A tyrosine on a helix, lying beside a strand rich in valines, is the most distinctive residue of the site considered here. It belongs to the target, a GyrI-like small molecule binding domain-containing protein from Methanosarcina, and the binder is a nanobody. All structures and binding outcomes described below are computed, and none has been measured.

The target sequence, possibly a single domain of the protein, is: MRAMPAARVVSVIYRGPYPGVEAVYNRVFSYLEENNLETFGPSRELYFSDPAEVPEEELTTETQIQVRER

The starting nanobody is: QVQLQESGGGLVQPGGSLRLSCSASGSVSNIDEMGWYRQALGKQRELVANIDSDGRINYIDSVKGRFTISRDNAKNMVYLQMNSLKPEDTAVYFCNALVISRGRSIIFDNYWGQGTQVTVSS

Here is the predicted structure of the unmutated complex.
Amino acid sequence: MRAMPAARVVSVIYRGPYPGVEAVYNRVFSYLEENNLETFGPSRELYFSDPAEVPEEELTTETQIQVRER
Amino acid sequence: QVQLQESGGGLVQPGGSLRLSCSASGSVSNIDEMGWYRQALGKQRELVANIDSDGRINYIDSVKGRFTISRDNAKNMVYLQMNSLKPEDTAVYFCNALVISRGRSIIFDNYWGQGTQVTVSS
């Protein structure tokens, strides 16, 4: 049985209203390119706050993106 | 935690100038990048300019030659000098700080100010 390298995860913590999300992800993808990383497989989103219950500026989400070296 | 406070917005005529300032407080030693984003009414928030801790600067094409970002790392301040303002520059401008933590995983953590309105009237 051979050992498989552990997949690396990039966690993106977004704070604020959803219309700002794209700009945050553009910076994440630039970071991946700069570091010879690429995404693979599905991402996972975690919501720490409910938009119906908190002001937009307090919203917090986490997206977990699997990455690997090129 | 990082807290950001913007100032310097206002109403100006086309061709005018404004200088935006942003102070950072809290856990400021960990900030990798600071920058300015803007959000016009009914639009998504877009990057305007950013500057990293090494002094590397990026601008969107529509502001190149008109806007200048600078950073005072000792004071944890970032500035945006906006010259030759146009009505299309009308937006709420947000200061942003990015913290990138590296360990078993890589964590991107973003902080925003409250925003400052810039209005360029025709």

Numbering runs sequentially along each chain and follows no antibody scheme. At the start, the binder's CDR3 pairs with the target strand, I106 and F108 making backbone hydrogen bonds to target V9, S11 and I13 while their side chains meet the helix tyrosine, Y31. Binder E33 and D109 form salt bridges with target R27 and R15, respectively. Each variant is made from the best design so far, the incumbent, and compared with it.

The first variant combines V to I at position 28, N to S at position 30 and I to L at position 106. The two CDR1 residues have no lasting contact with the target, whereas I106 rests against target R8, V10 and Y31. These replacements may, by prediction, render the binder less potent than the incumbent. No reliable pose emerges, and the loss cannot be assigned to one replacement from this variant alone.

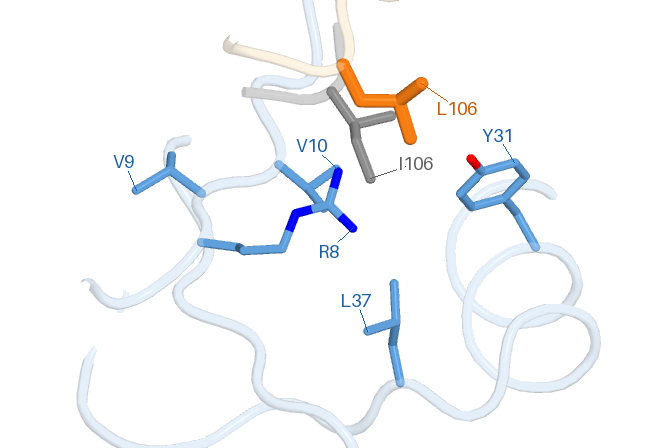
I to L at position 106, laid onto the earlier pose, with the old side chain gray, the new one orange and target residues including R8, V10 and Y31 blue. Only one of the repeated predictions is pictured each time, with dashes for its possible hydrogen bonds; only those that persist from model to model count as bonds in the text.

The next variant isolates I to L at position 106, beside target V10 and Y31. The predicted effect is reduced engagement of the target, again without a dependable pose. Leucine is as large as isoleucine but branches farther from the backbone, so shape probably matters here as well as hydrophobicity.

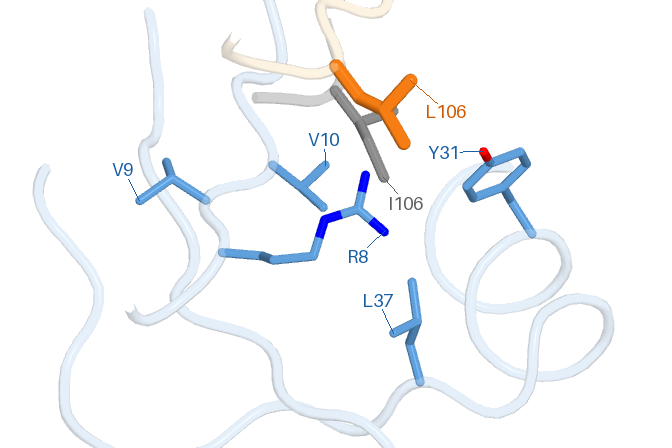
I to L at position 106, laid onto the earlier pose among target R8, V9, V10, Y31 and L37.

R to Y at position 104 alters a CDR3 residue with no stable target contact. Against the incumbent, its modelled binding is judged about equivalent, and it is not kept. The tyrosine only grazes target A7, which presumably adds little.

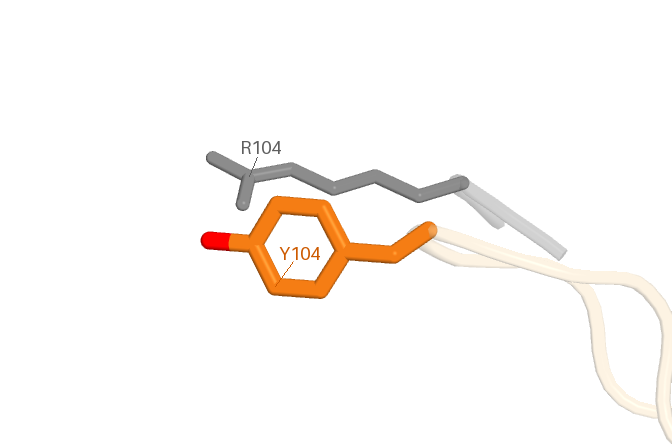
R to Y at position 104, with no target residue near enough to draw.

Another variant joins R to Y at position 104 with V to R at position 99 and D to Q at position 109. Of the old residues, only D109 steadily touches the target, lying against I13 and pairing with R15. This binder is predicted to hold the target far more tightly, and it becomes the incumbent with all three replacements. Q109 keeps the I13 contact without the salt bridge, Y104 brushes target R8, and R99 finds no steady partner. Binder I107 and N110 gain packing on target I13 and Y14, respectively, although binder R102 approaches the like charge of target R8. A closer fit along the strand may explain the gain, but no single replacement can be credited.

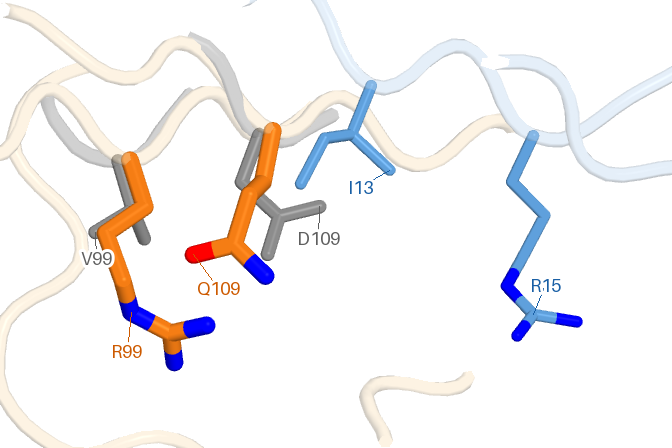
D to Q at position 109 and V to R at position 99, with target I13 and R15.

I to L at position 106 is then combined with I to V at position 107 and N to D at position 110. In the incumbent, I106 touches target R8 and V10, and I107 touches S11 and I13. N110 packs against target Y14 and V24 and hydrogen bonds to the backbone of I13 and R15. The combination is expected to render the binder far less potent. No pose can be trusted, and all three replacements lie in the paired strand, so any of them could disturb it.

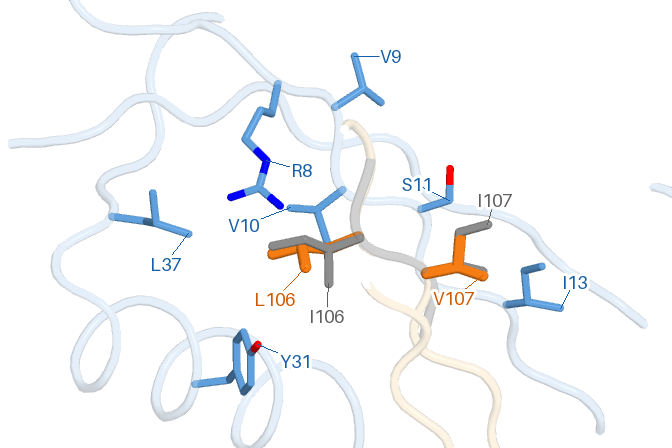
I to L at position 106 and I to V at position 107, with target residues including V10, S11, I13 and Y31.

F to L at position 108 replaces a ring that sits among target V10, V12, V28 and Y31. The computed effect is a large reduction in engagement, with no convincing pose. The smaller leucine probably cannot fill the hydrophobic space between strand and helix as the ring does.

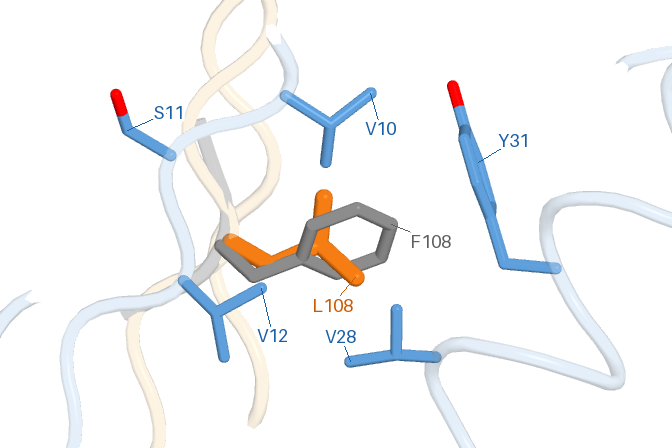
F to L at position 108, with target V10, S11, V12, V28 and Y31.

N to R at position 110 changes the residue that lies against target Y14 and V24 and bonds to the R15 backbone. Its predicted binding is judged worse than the incumbent's. Arginine retains the packing but bonds to the backbone of target P19 instead, and the pose shifts, with binder D32 taking over from E33 the salt bridge to target R27. The longer side chain seems to fit only by displacing the binder.

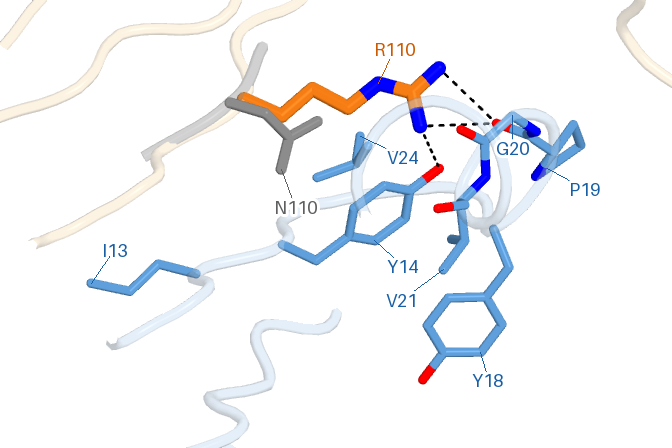
N to R at position 110, with target residues including I13, Y14, P19 and V24.

The following variant carries S to Y at position 101, Q to D at position 109 and N to D at position 110. S101 has no regular partner, Q109 touches target I13, and N110 contacts I13, Y14, R15 and V24. With these replacements, the binder is predicted to bind far more loosely. Y101 skims target R15, D109 restores the salt bridge to it, and D110 bonds to Y14 and the R15 backbone but no longer to I13. Binder R102 also loses a hydrogen bond to target Y31. Altered strand pairing may outweigh the recovered salt bridge.

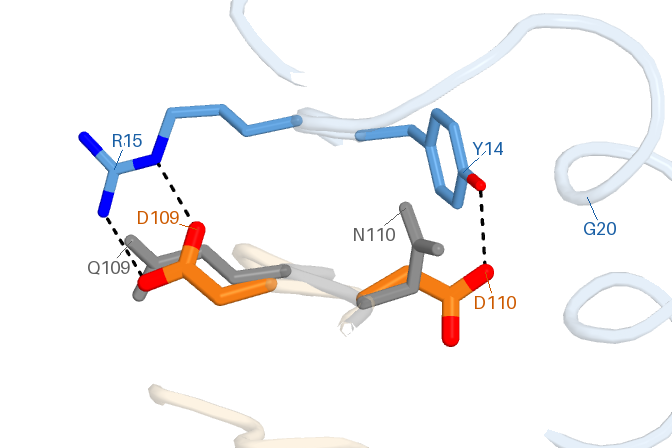
N to D at position 110 and Q to D at position 109, with the old binder laid onto the new pose beside target Y14, R15 and G20.

Taken alone, N to D at position 110 exchanges the amide that bonds to the target R15 backbone for a carboxylate. The modelling suggests that this renders the binder far less potent, and it yields no reliable pose. Aspartate has nearly the same shape, but its charged side chain cannot donate a hydrogen bond, a likely cause of the loss. This replacement could also account for both earlier combinations that contain it.

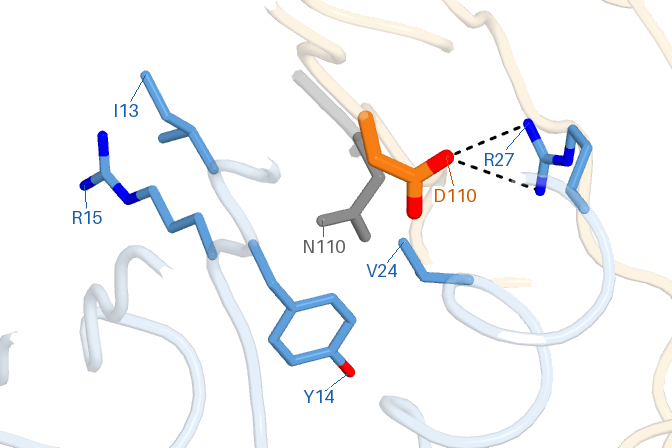
N to D at position 110, with target I13, Y14, R15, V24 and R27.

Y to S at position 104 removes a ring that only brushes target R8. The predicted effect on engagement is a steep decline. Serine lightly touches target R8 and V9, while farther along binder N110 loses its backbone bond to I13 and its packing on Y14. The local contacts do not explain so large a change.

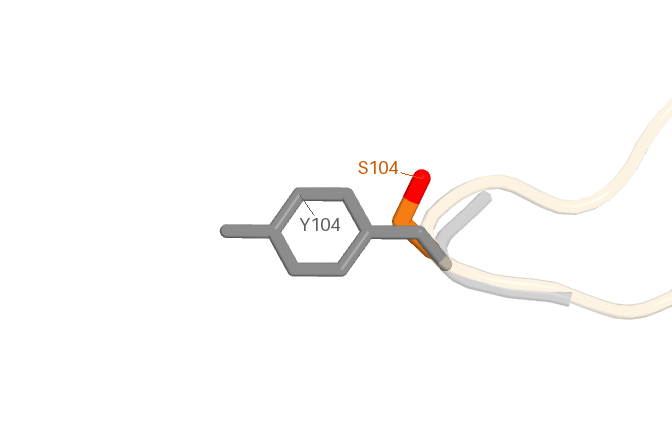
Y to S at position 104, with no target residue close enough to show.

N to T at position 58 alters a CDR2 residue that makes no sustained target contact. Its computed binding is judged better, and the variant becomes the incumbent. Threonine makes no such contact either, but binder Q44 now packs against target P19 and binder R45 gains a backbone hydrogen bond to it. The benefit is presumably indirect.

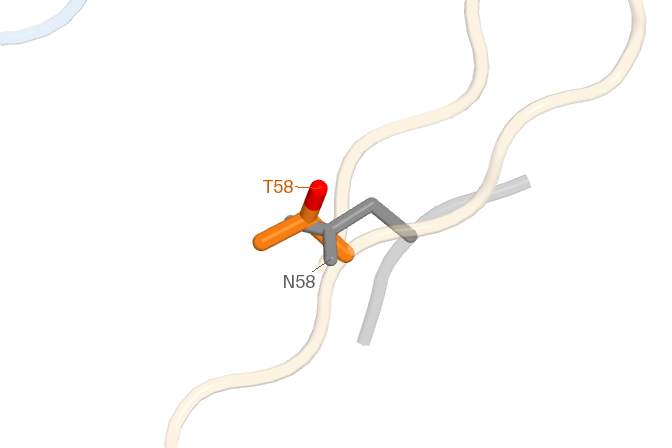
N to T at position 58, with no target residue within drawing distance.

I to P at position 106 changes the residue that touches target R8 and V10 and pairs with the backbone of V9 and S11. Here the binder is predicted to bind more tightly, and the replacement is carried forward. Proline, which has no backbone NH, gives up the V9 bond but keeps that to S11 and nestles against V10 and Y31. Elsewhere, binder L98 reaches target V24, binder D32 replaces E33 in the salt bridge to target R27, and binder R45 loses its bond to target P19. The ring may hold the loop in a suitable conformation while offering a compact nonpolar shape that leucine lacks.

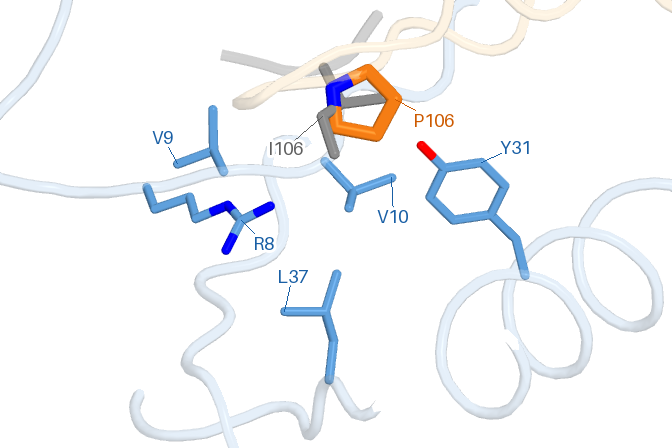
I to P at position 106, with target R8, V9, V10, Y31 and L37.

Q to K at position 109 puts a positive charge on the residue lying against target I13. It is expected to leave the binder about as potent as the incumbent, which stays. Lysine makes the same contact, suggesting that the aliphatic stem shared by the two residues is sufficient.

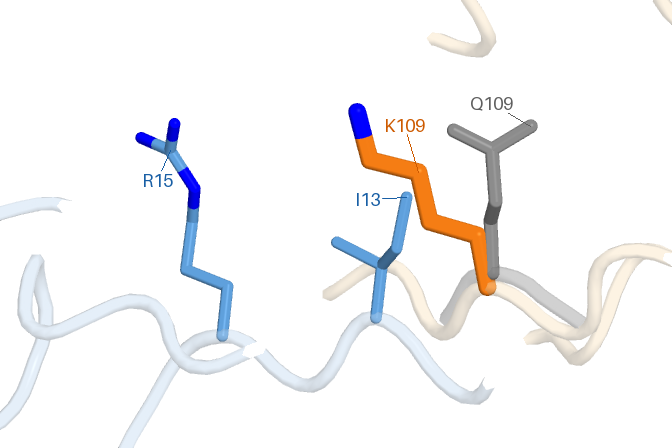
Q to K at position 109, with target I13 and R15.

E to G at position 33 deletes a CDR1 side chain that leans on target R27. Predicted engagement is comparable to the incumbent's, and the replacement is not retained. Glycine has no steady contact, while binder R45 gains a salt bridge to target E57. The glutamate is probably dispensable because binder D32 already pairs with R27.

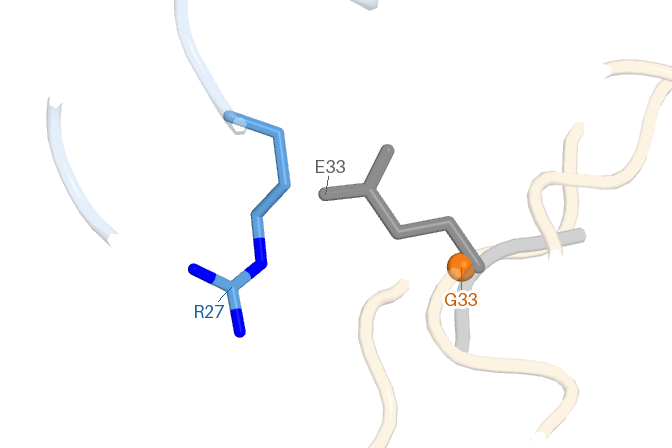
E to G at position 33, with target R27.

Y to D at position 104 replaces a residue that now packs against target R8 and bonds to it through its own backbone. Modelled binding is judged roughly equivalent, so tyrosine remains. Aspartate keeps the bond but not the packing, and binder S105 loses its bond to the target V9 backbone. Attraction to R8 might compensate in a way serine cannot, but the two are tested in different incumbents, and arginine also matches tyrosine in the starting design.

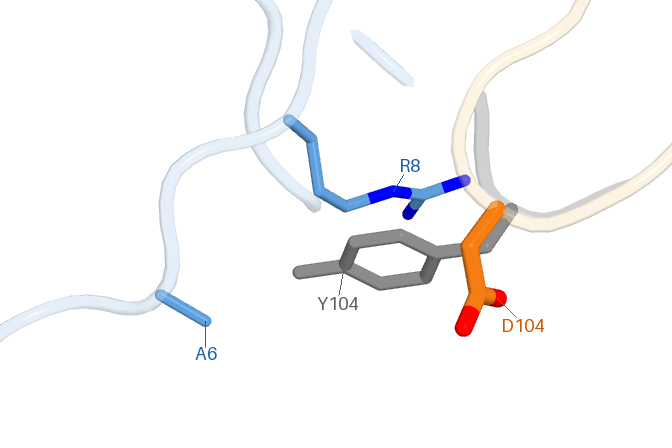
Y to D at position 104, with target A6 and R8.

A further variant combines S to P at position 105, P to K at position 106 and I to E at position 107. S105 bonds to the target V9 backbone, P106 touches V10 and Y31, and I107 covers S11 and I13. This binder is predicted to hold the target much more loosely, and no credible pose is found. Losing a hydroxyl and placing charges at two nonpolar positions plausibly disrupts the pairing, though the contributions cannot be separated.

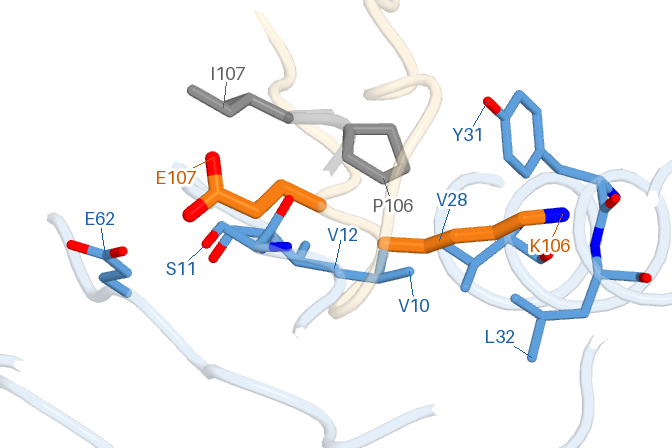
P to K at position 106 and I to E at position 107, laid onto the earlier pose near target residues including V10, S11 and Y31.

P to N at position 106 substitutes a polar amide for the ring against target V10 and Y31. By prediction, this may render the binder far less potent. There is no dependable pose to inspect, but asparagine probably sacrifices both rigidity and nonpolar packing.

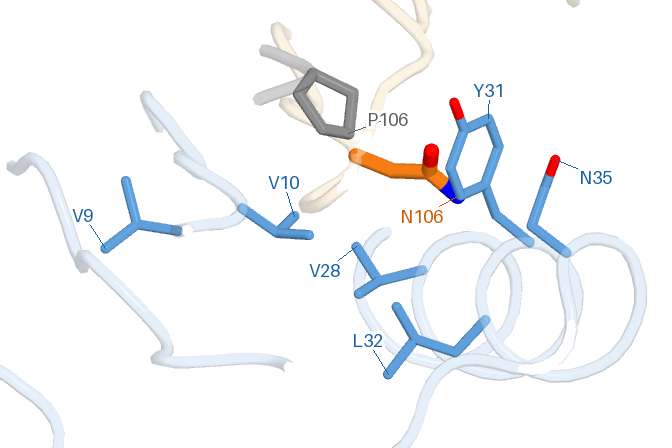
P to N at position 106, laid onto the earlier pose near target residues including V10, V28 and Y31.

The best design overall, predicted to bind far better than the start and with a confidently modelled interface, carries N to T at position 58, V to R at position 99, R to Y at position 104, I to P at position 106 and D to Q at position 109.

Its sequence is: QVQLQESGGGLVQPGGSLRLSCSASGSVSNIDEMGWYRQALGKQRELVANIDSDGRITYIDSVKGRFTISRDNAKNMVYLQMNSLKPEDTAVYFCNALRISRGYSPIFQNYWGQGTQVTVSS

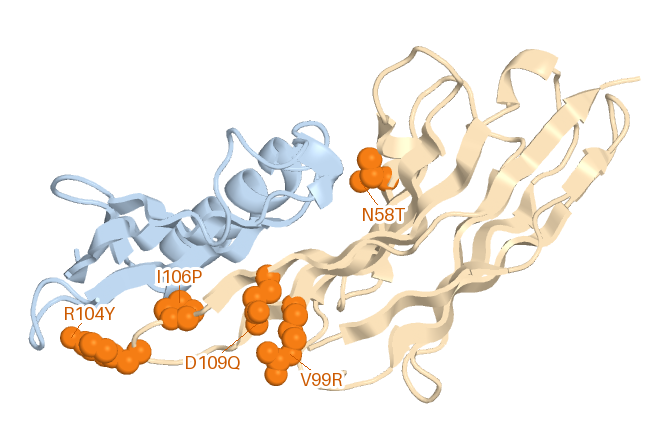
The whole final complex, with the target pale blue, the binder pale orange and side chains that differ from the start as orange spheres.

Against this target, the predictions favor a CDR3 that pairs with the backbone of target S11 and I13, with binder positions 106, 108 and 110 carrying the interface. Position 106 wants a compact nonpolar residue against target V10 and Y31, with proline preferred to isoleucine. Position 108 wants the bulk of phenylalanine between strand and helix, and position 110 a short, neutral hydrogen bond donor, asparagine, beside the target R15 backbone. Glutamine and lysine serve about equally at 109, where a salt bridge to target R15 appears unnecessary, and threonine is favored at 58 despite having no steady contact. The predictions argue against leucine or asparagine at 106, leucine at 108, aspartate or arginine at 110 and, for less evident reasons, serine at 104.